A lysine near the end of a helix stands out on the target, a putative quinol monooxygenase from Pedobacter. Its long, positively charged side chain offers both a hydrocarbon surface and a polar tip to the binder, a 121-residue nanobody. All structures and binding effects described here are computed, not measured.

Target sequence: MTFVIVGFVNTLTFAQSVQMVRIAKLEIYPEHLAQYKKLLEEEITSSIKKEPGVLTLYAVAEKDRPNFITIFETYLDEQAYQKHLKSPHFIKYKTSTEKMVKNLELIPCLPISLGAKQKH

Starting nanobody: QVQLVETGGGSVQAGDSLTLSCAASERISSDYVLGWYRQVPGKEREPVAALLVSDDGANYADSVEGRFTISRDNAKNTMYLRMSSLKPEDTAVYYCAAFHLFKVGDNGLYWGQGTQVTVSS

Co-folded model of the target and the binder:
């Protein structure tokens, strides 16, 4: 009788993907701010719901200058980012808000540490 | 400066097909998304279809998916919108556009002059 022992190495090796991180800084014309925020919220909601590769879209306005908006963005990888740029919801947002945005700065970032707590 | 010219509009019956063309005066860089938009009088311009930059794929508005096909011929600097199973609600002025992923204002967006599509019941 021959026993075949198949040993499995129980070492779990987690391959850490390099997340793509960027910051968007926007200046919105004040007369368009309310509509812009509505369109931005719709785009963010759609992206998080429909695109598993869109990990974080945190949009904030400066308290003293609410038409100055910063968006912290993280994506699974470069491919996920490229897919997001070409999505119908991003394109709808981009084309609908084009005249509302006075300035846009896109800052690619290298992650140092990406910490978050679950839902607080 | 890039110029976009639409052709192929016209009047058709519901259920018909129509193909729109958008000729560009020069090759448009991959930093631009090419697409089609439409506008019904009294409403804002809305996106219809857009080419994906890195492959031959495309994104479509829900209202046209399965009926419209966007494509391009890079040798001719021309983009197409093949519209099938047309409905009266597809009646609009159709614009081709190139919009820059990262720029804003006049340097970030080029529009064609528009071509009328009218679909009768």
């Amino acid at each position: 009788m021959t026993f075949v022992i198949v040993g499995f190495v129980n070492t779990l090796t987690f391959a850490q993907s390099v997340q793509m991180v960027r910051i968007a800084k926007l200046e919105i014309y004040p007369e368009h701010l309310a509509q812009y925020k509505k369109l931005l919220e719709e785009e963010i909601t759609s992206s998080i719901k429909k695109e598993p590769g869109v990990l974080t879209l945190y949009a904030v306005a400066e308290k003293d200058r609410p038409n100055f908006i910063t968006i912290f963005e993280t994506y699974l990888d470069e491919q996920a980012y490229q897919k997001h740029l070409k999505s119908p919801h991003f394109i709808k947002y981009k084309t609908s808000t084009e005249k509302m945005v006075k300035n846009l700065e896109l800052i690619p970032c290298l992650p140092i540490s990406l910490g978050a707590k679950q839902k607080h | 400066q890039v110029q976009l010219v639409e052709t192929g509009g016209g009047s058709v019956q519901a259920g018909d097909s129509l193909t729109l063309s958008c000729a560009a005066s020069e090759r448009i860089s991959s930093d631009y998304v090419l697409g089609w938009y439409r506008q019904v009088p009294g409403k804002e311009r809305e996106p219809v279809a857009a080419l994906l930059v890195s492959d031959d794929g495309a994104n479509y508005a829900d209202s046209v998916e399965g009926r419209f096909t966007i494509s391009r011929d890079n040798a001719k600097n021309t983009m197409y919108l093949r519209m099938s199973s047309l409905k009266p609600e597809d009646t609009a002025v159709y614009y081709c556009a190139a919009f820059h992923l990262f720029k804003v204002g006049d340097n970030g967006l080029y529009w064609g002059q528009g071509t009328q599509v009218t679909v009768s019941s």

Numbering is sequential along each chain, not by an antibody scheme. The lysine, target Lys86, meets the binder's CDR2 loop, while CDR3 reaches target Leu85, Ile91, Lys94, Glu98, Leu104 and Leu106. Each mutant is built from and compared with the working design, the best so far.

## Mutant V33I+L52I

Binder Val33, in CDR1, grazes target Ile91, and Leu52, in CDR2, rests against target Lys86. One would expect this mutant to bind about as tightly as the working design, and it is set aside. Both isoleucines reach Ile91, but the binder shifts and its Asp55 replaces Val53 against Lys86, so the changes may offset one another.

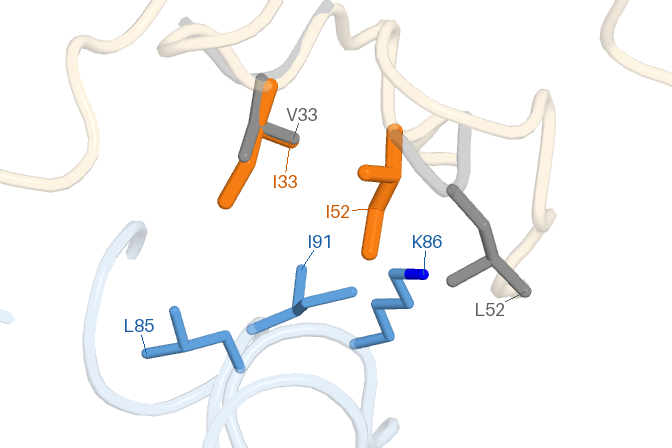
L52I and V33I near target Leu85, Lys86 and Ile91, with the old binder overlaid on the new pose, old side chains gray, new ones orange and target residues blue. Only one of the repeated predictions is pictured each time, with dashes for its possible hydrogen bonds; the description keeps to bonds found in a majority of the models.

## Mutant G105L

Gly105, in CDR3, hydrogen-bonds through its backbone to target Glu98. After G105L, the binder is predicted to bind more loosely, and glycine stays. The mutant has no reliable placement on the target, perhaps because so close a backbone approach leaves no room for leucine.

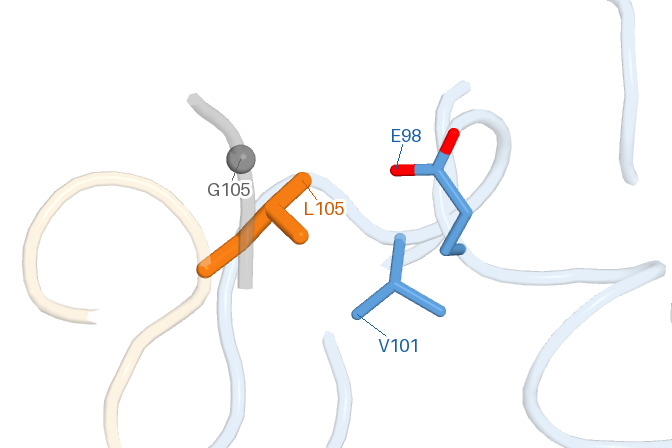
G105L beside target Glu98 and Val101.

## Mutant S54N+H100F+G108Q

Binder Ser54, His100 and Gly108 lightly brush target Lys86, Lys94 and Glu98, respectively. With these mutations, the binder is predicted to bind much as before, and none is kept. Asn54 remains marginal, the other two find no lasting partner, and a shift separates binder Val104 from target Leu104. These peripheral positions seem tolerant.

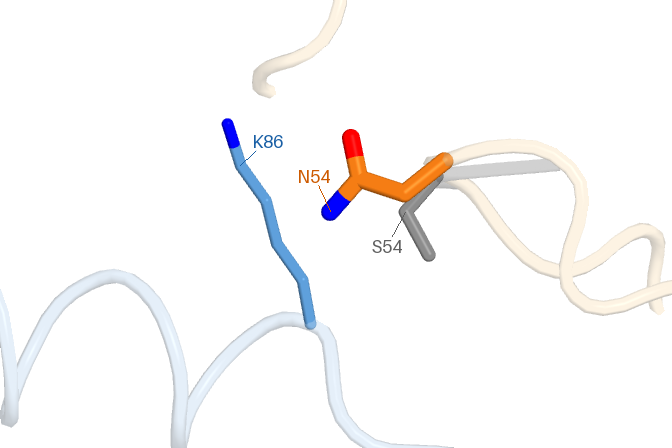
S54N near target Lys86, with the old binder overlaid on the new pose.

## Mutant A50R+L52P

In CDR2, Ala50 lies against target Ile91 and Leu52 against Lys86. The double change decreases predicted affinity and is dropped. No dependable binding arrangement emerges. Arginine may crowd a hydrophobic contact, or proline may distort the backbone.

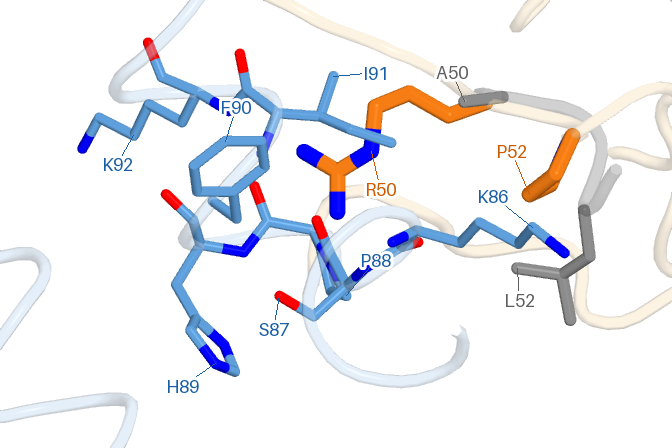
A50R and L52P overlaid on the earlier pose, near target Lys86, Pro88 and Ile91.

## Mutant L52F+S54R

Binder Leu52 leans on target Lys86, which Ser54 only skims. Predicted affinity improves, and this mutant becomes the working design. Phe52 spans target Leu85, Lys86 and Ile91, while Arg54 has no steady partner. The binder repositions, losing its Val53 contact with Lys86 but gaining a salt bridge there from Asp55. Broader packing and charge pairing could both help, but neither mutation can be credited alone.

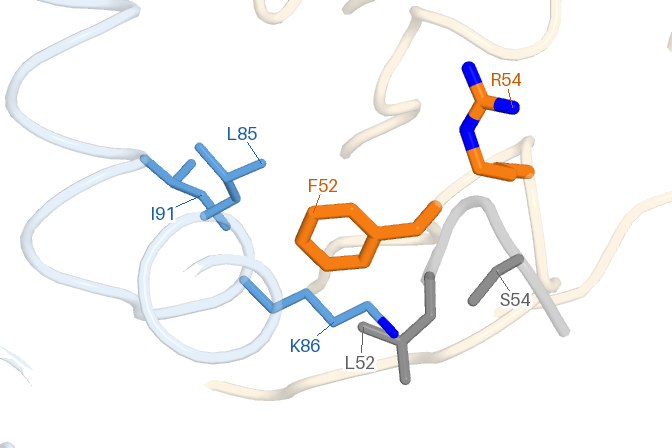
L52F and S54R with target Leu85, Lys86 and Ile91, the old binder overlaid on the new pose.

## Mutant F52Y+F102L+V104I

Binder Phe52 covers target Leu85, Lys86 and Ile91. In CDR3, Phe102 contacts target Leu85 and Leu106, and Val104 contacts target Val101 and Leu104. These mutations are expected to leave the binder far less tightly bound, and they are discarded. Its placement becomes uncertain, which suggests that even conservative changes can upset closely fitted hydrophobic contacts.

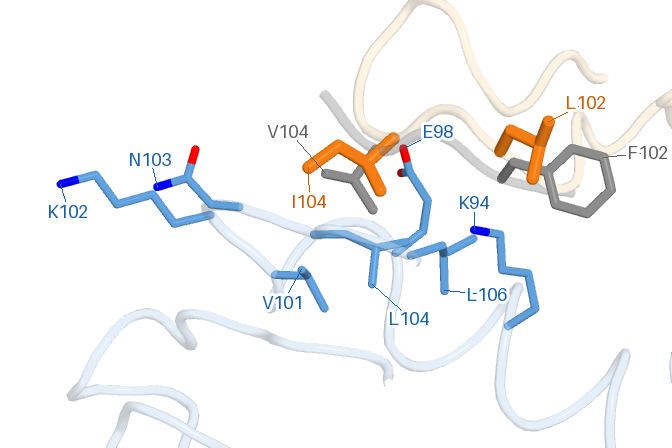
V104I and F102L near target Val101, Leu104 and Leu106.

## Mutant A50I+G105H+G108K

Binder Ala50 now just grazes target Ile91, while Gly105 bonds to target Glu98 and Gly108 brushes it. One would expect this mutant to bind much more weakly, so the working design stands. It finds no convincing fit. All three residues grow, and the G105L result makes crowding at 105 a plausible contributor.

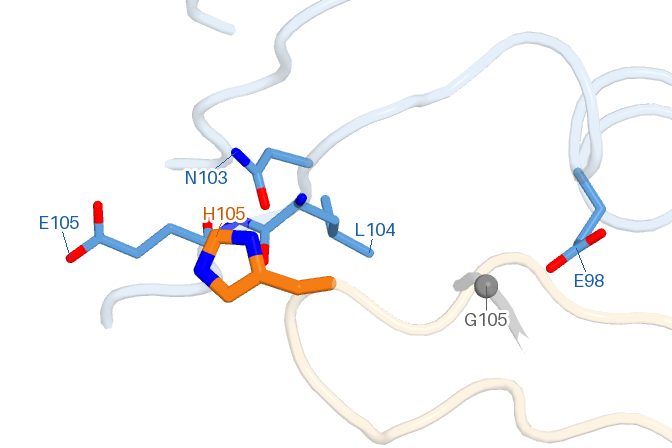
G105H overlaid on the earlier pose, near target Glu98, Asn103 and Leu104.

## Mutant F52T+F102L

The binder's two phenylalanines share target Leu85, with Phe52 also on Lys86 and Ile91, and Phe102 on Leu106. After these mutations, predicted binding is looser, and both rings are retained. Thr52 scarcely reaches target Gln82 and Lys86, and Leu102 only skims target Leu104 and Leu106. New contacts from binder Tyr37 and Asn59 apparently cannot replace the lost hydrophobic coverage.

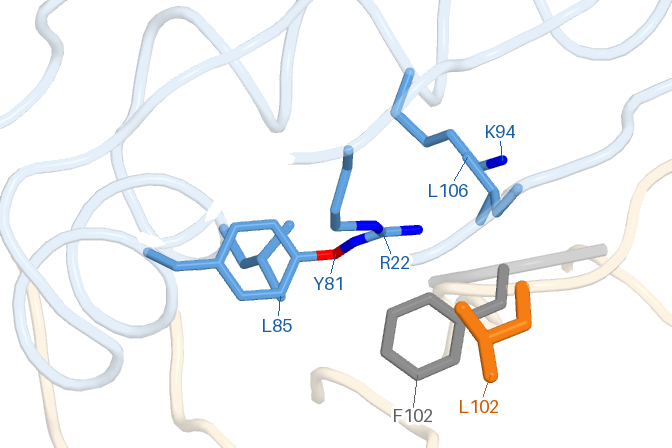
F102L near target Tyr81, Leu85 and Leu106.

## Mutant V104M

Binder Val104 nestles against target Val101 and Leu104. With methionine there, modelled binding is looser, and valine stays. Met104 keeps both contacts and adds target Lys94, so the contacts do not explain the loss. A long, flexible chain may cost more to hold in place.

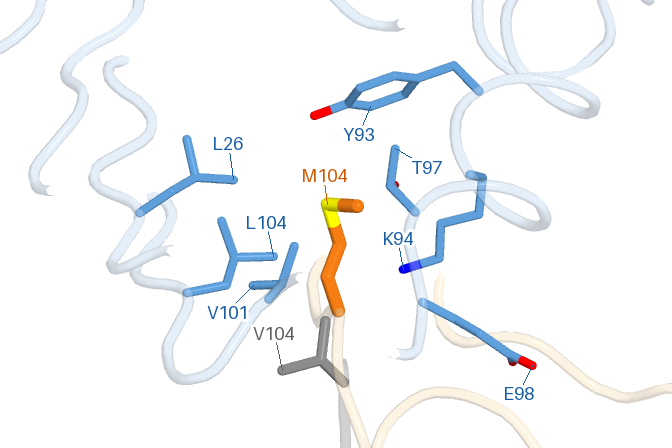
V104M among target Lys94, Val101 and Leu104.

## Mutant G108S

Binder Gly108 makes glancing contact with target Glu98. The change to serine leaves predicted affinity essentially unaltered and is not adopted. Ser108 hydrogen-bonds to Glu98, and binder Glu44 pairs with target Lys92. Such polar bonds may do little more than replace bonds to water.

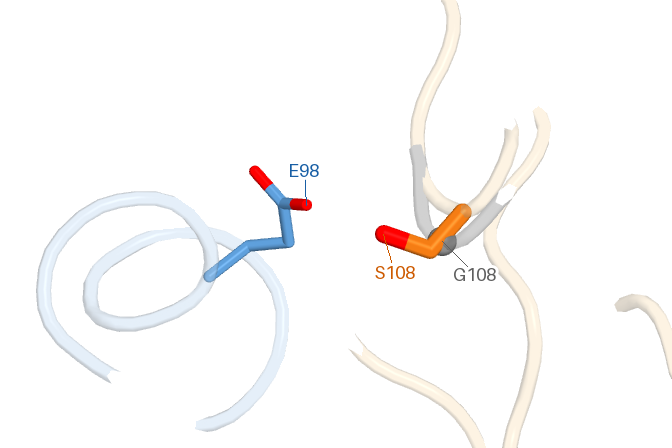
G108S beside target Glu98.

## Mutant G57S

Gly57, in CDR2, has no lasting target contact. Predicted affinity holds about level, and the working design is unchanged. Ser57 hydrogen-bonds to target Lys86, but that bond alone seems worth little.

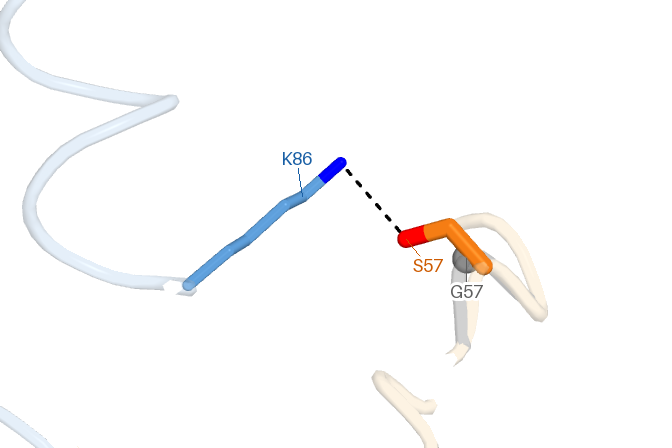
G57S beside target Lys86.

## Mutant F52M+F99Y+G108R

Binder Phe52 sits on target Leu85, Lys86 and Ile91, Phe99 in CDR3 sits on target Ile91, Lys94 and Thr95, and Gly108 borders target Glu98. The mutant is expected to bind far less tightly, and it is dropped. No reliable complex is predicted. Burying tyrosine's hydroxyl could be costly, though either other mutation may be responsible.

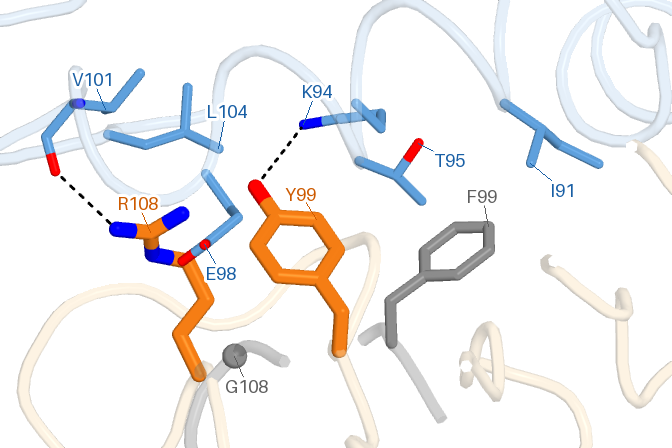
F99Y and G108R near target Ile91, Lys94, Thr95 and Glu98.

## Mutant V53A+G57S+N107D

Binder Val53 and Gly57, in CDR2, and Asn107, in CDR3, all lack steady target contacts. One would expect this mutant to bind more tightly, and it becomes the working design. Only Ser57 engages the target, again bonding to Lys86. Since G57S alone changes little, Ala53 or Asp107 presumably contributes, perhaps through loop shape, but the contacts do not show how.

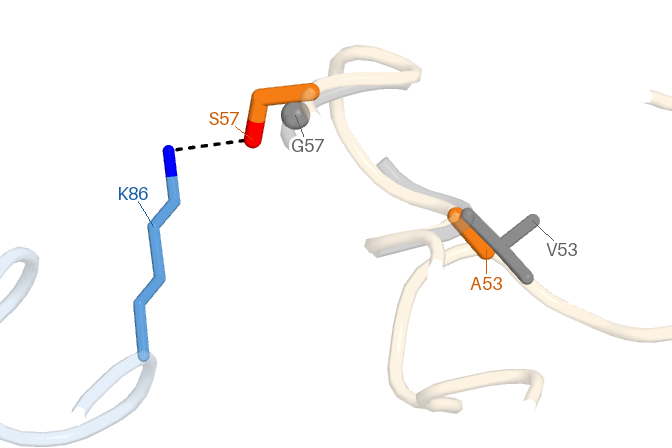
G57S and V53A near target Lys86.

## Mutant F52L

Binder Phe52 now contacts target Lys86 and Ile91. After the return to leucine, the binder is predicted to bind far more tightly, and the mutation is carried forward. Leu52 lies along target Gln82, Leu85 and Lys86. The binder's framework Tyr37 gains target Ile91 and Thr95, and its Glu44 pairs with target Lys92.

The binder also loses the Asp55 salt bridge and Asn59 hydrogen bond to Lys86, and the Phe102 contact with Leu85. Leucine may let the whole interface settle better now that neighboring positions have changed.

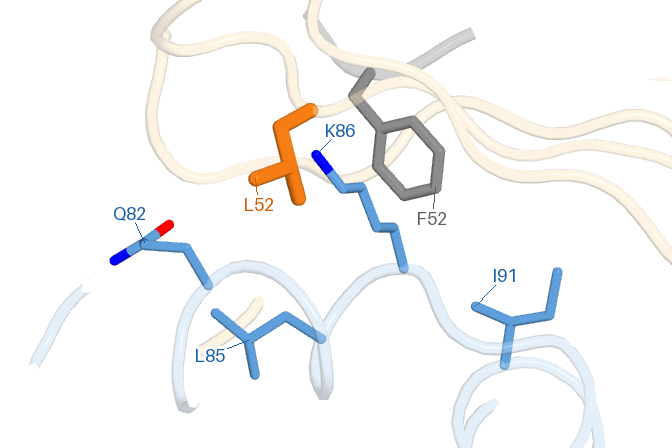
F52L among target Gln82, Leu85, Lys86 and Ile91.

## Mutant R54S

In the working design, binder Arg54 now forms a salt bridge with target Glu78. Restoring serine sharply decreases predicted affinity, so arginine stays. Ser54 has no steady partner, binder Tyr37 loses target Thr95, and binder Pro47 loses target Ile91 and Lys92. The salt bridge therefore seems to steady the wider interface, suggesting that the earlier L52F+S54R gain may owe something to arginine.

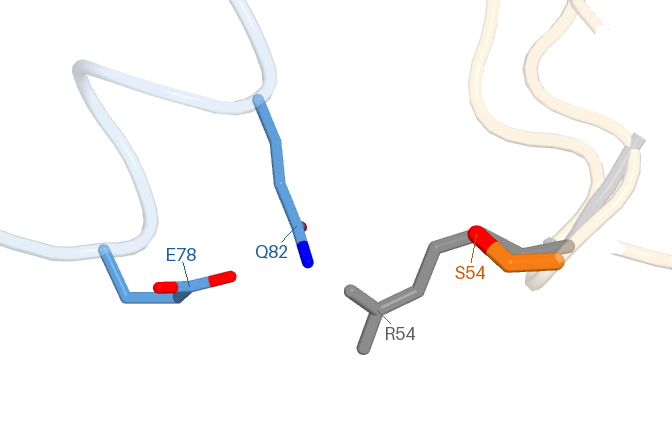
R54S near target Glu78 and Gln82.

## Mutant V104P

Binder Val104 still rests on target Val101 and Leu104. Predicted affinity worsens, and the mutation is not kept. Pro104 retains both contacts and adds target Asn103, while binder Tyr37 bonds to the backbone of target Ile91. As with methionine, added contacts accompany a loss, and proline may constrain the loop unfavorably.

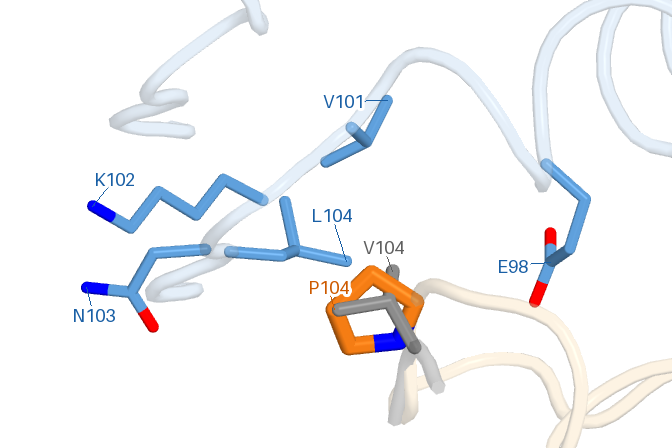
V104P near target Val101, Asn103 and Leu104.

## The resulting design

The best design carries V53A+S54R+G57S+N107D, with position 52 back at leucine. It is predicted to bind far better than the starting nanobody, through a confidently modelled interface.

Final sequence: QVQLVETGGGSVQAGDSLTLSCAASERISSDYVLGWYRQVPGKEREPVAALLARDDSANYADSVEGRFTISRDNAKNTMYLRMSSLKPEDTAVYYCAAFHLFKVGDDGLYWGQGTQVTVSS

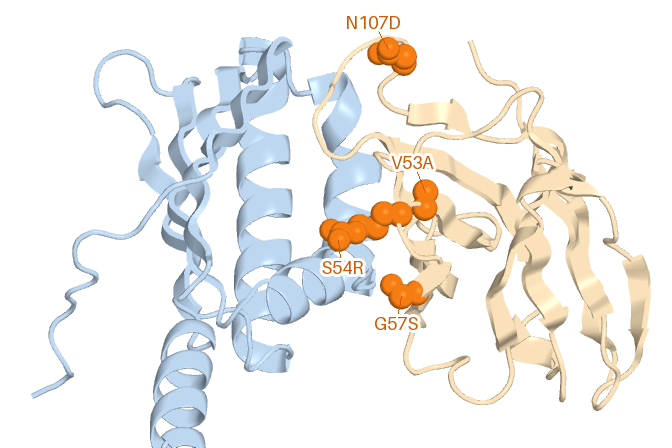
The final complex, with the target pale blue, the binder pale orange and side chains that differ from the start shown as orange spheres.

The predictions favor a hydrophobic center with charge pairing at its edge. In CDR2, they favor arginine at 54 facing target Glu78 and, alongside it, leucine at 52 against target Gln82, Leu85 and Lys86. Ser57, which bonds to Lys86, helps only in company with Ala53 and Asp107, if it helps at all. Binder Tyr37, Pro47, Ala50 and Phe99 cover target Ile91, and binder Glu44 pairs with target Lys92.

In CDR3, the predictions favor compact valine at 104 against target Val101 and Leu104, and glycine at 105 beside target Glu98. They argue against methionine or proline at 104 and bulk at 105. Keeping Ala50 small and Phe99 and Phe102 intact also looks prudent, although these are altered only in combinations. An added contact or hydrogen bond alone is a poor guide to predicted affinity on this surface.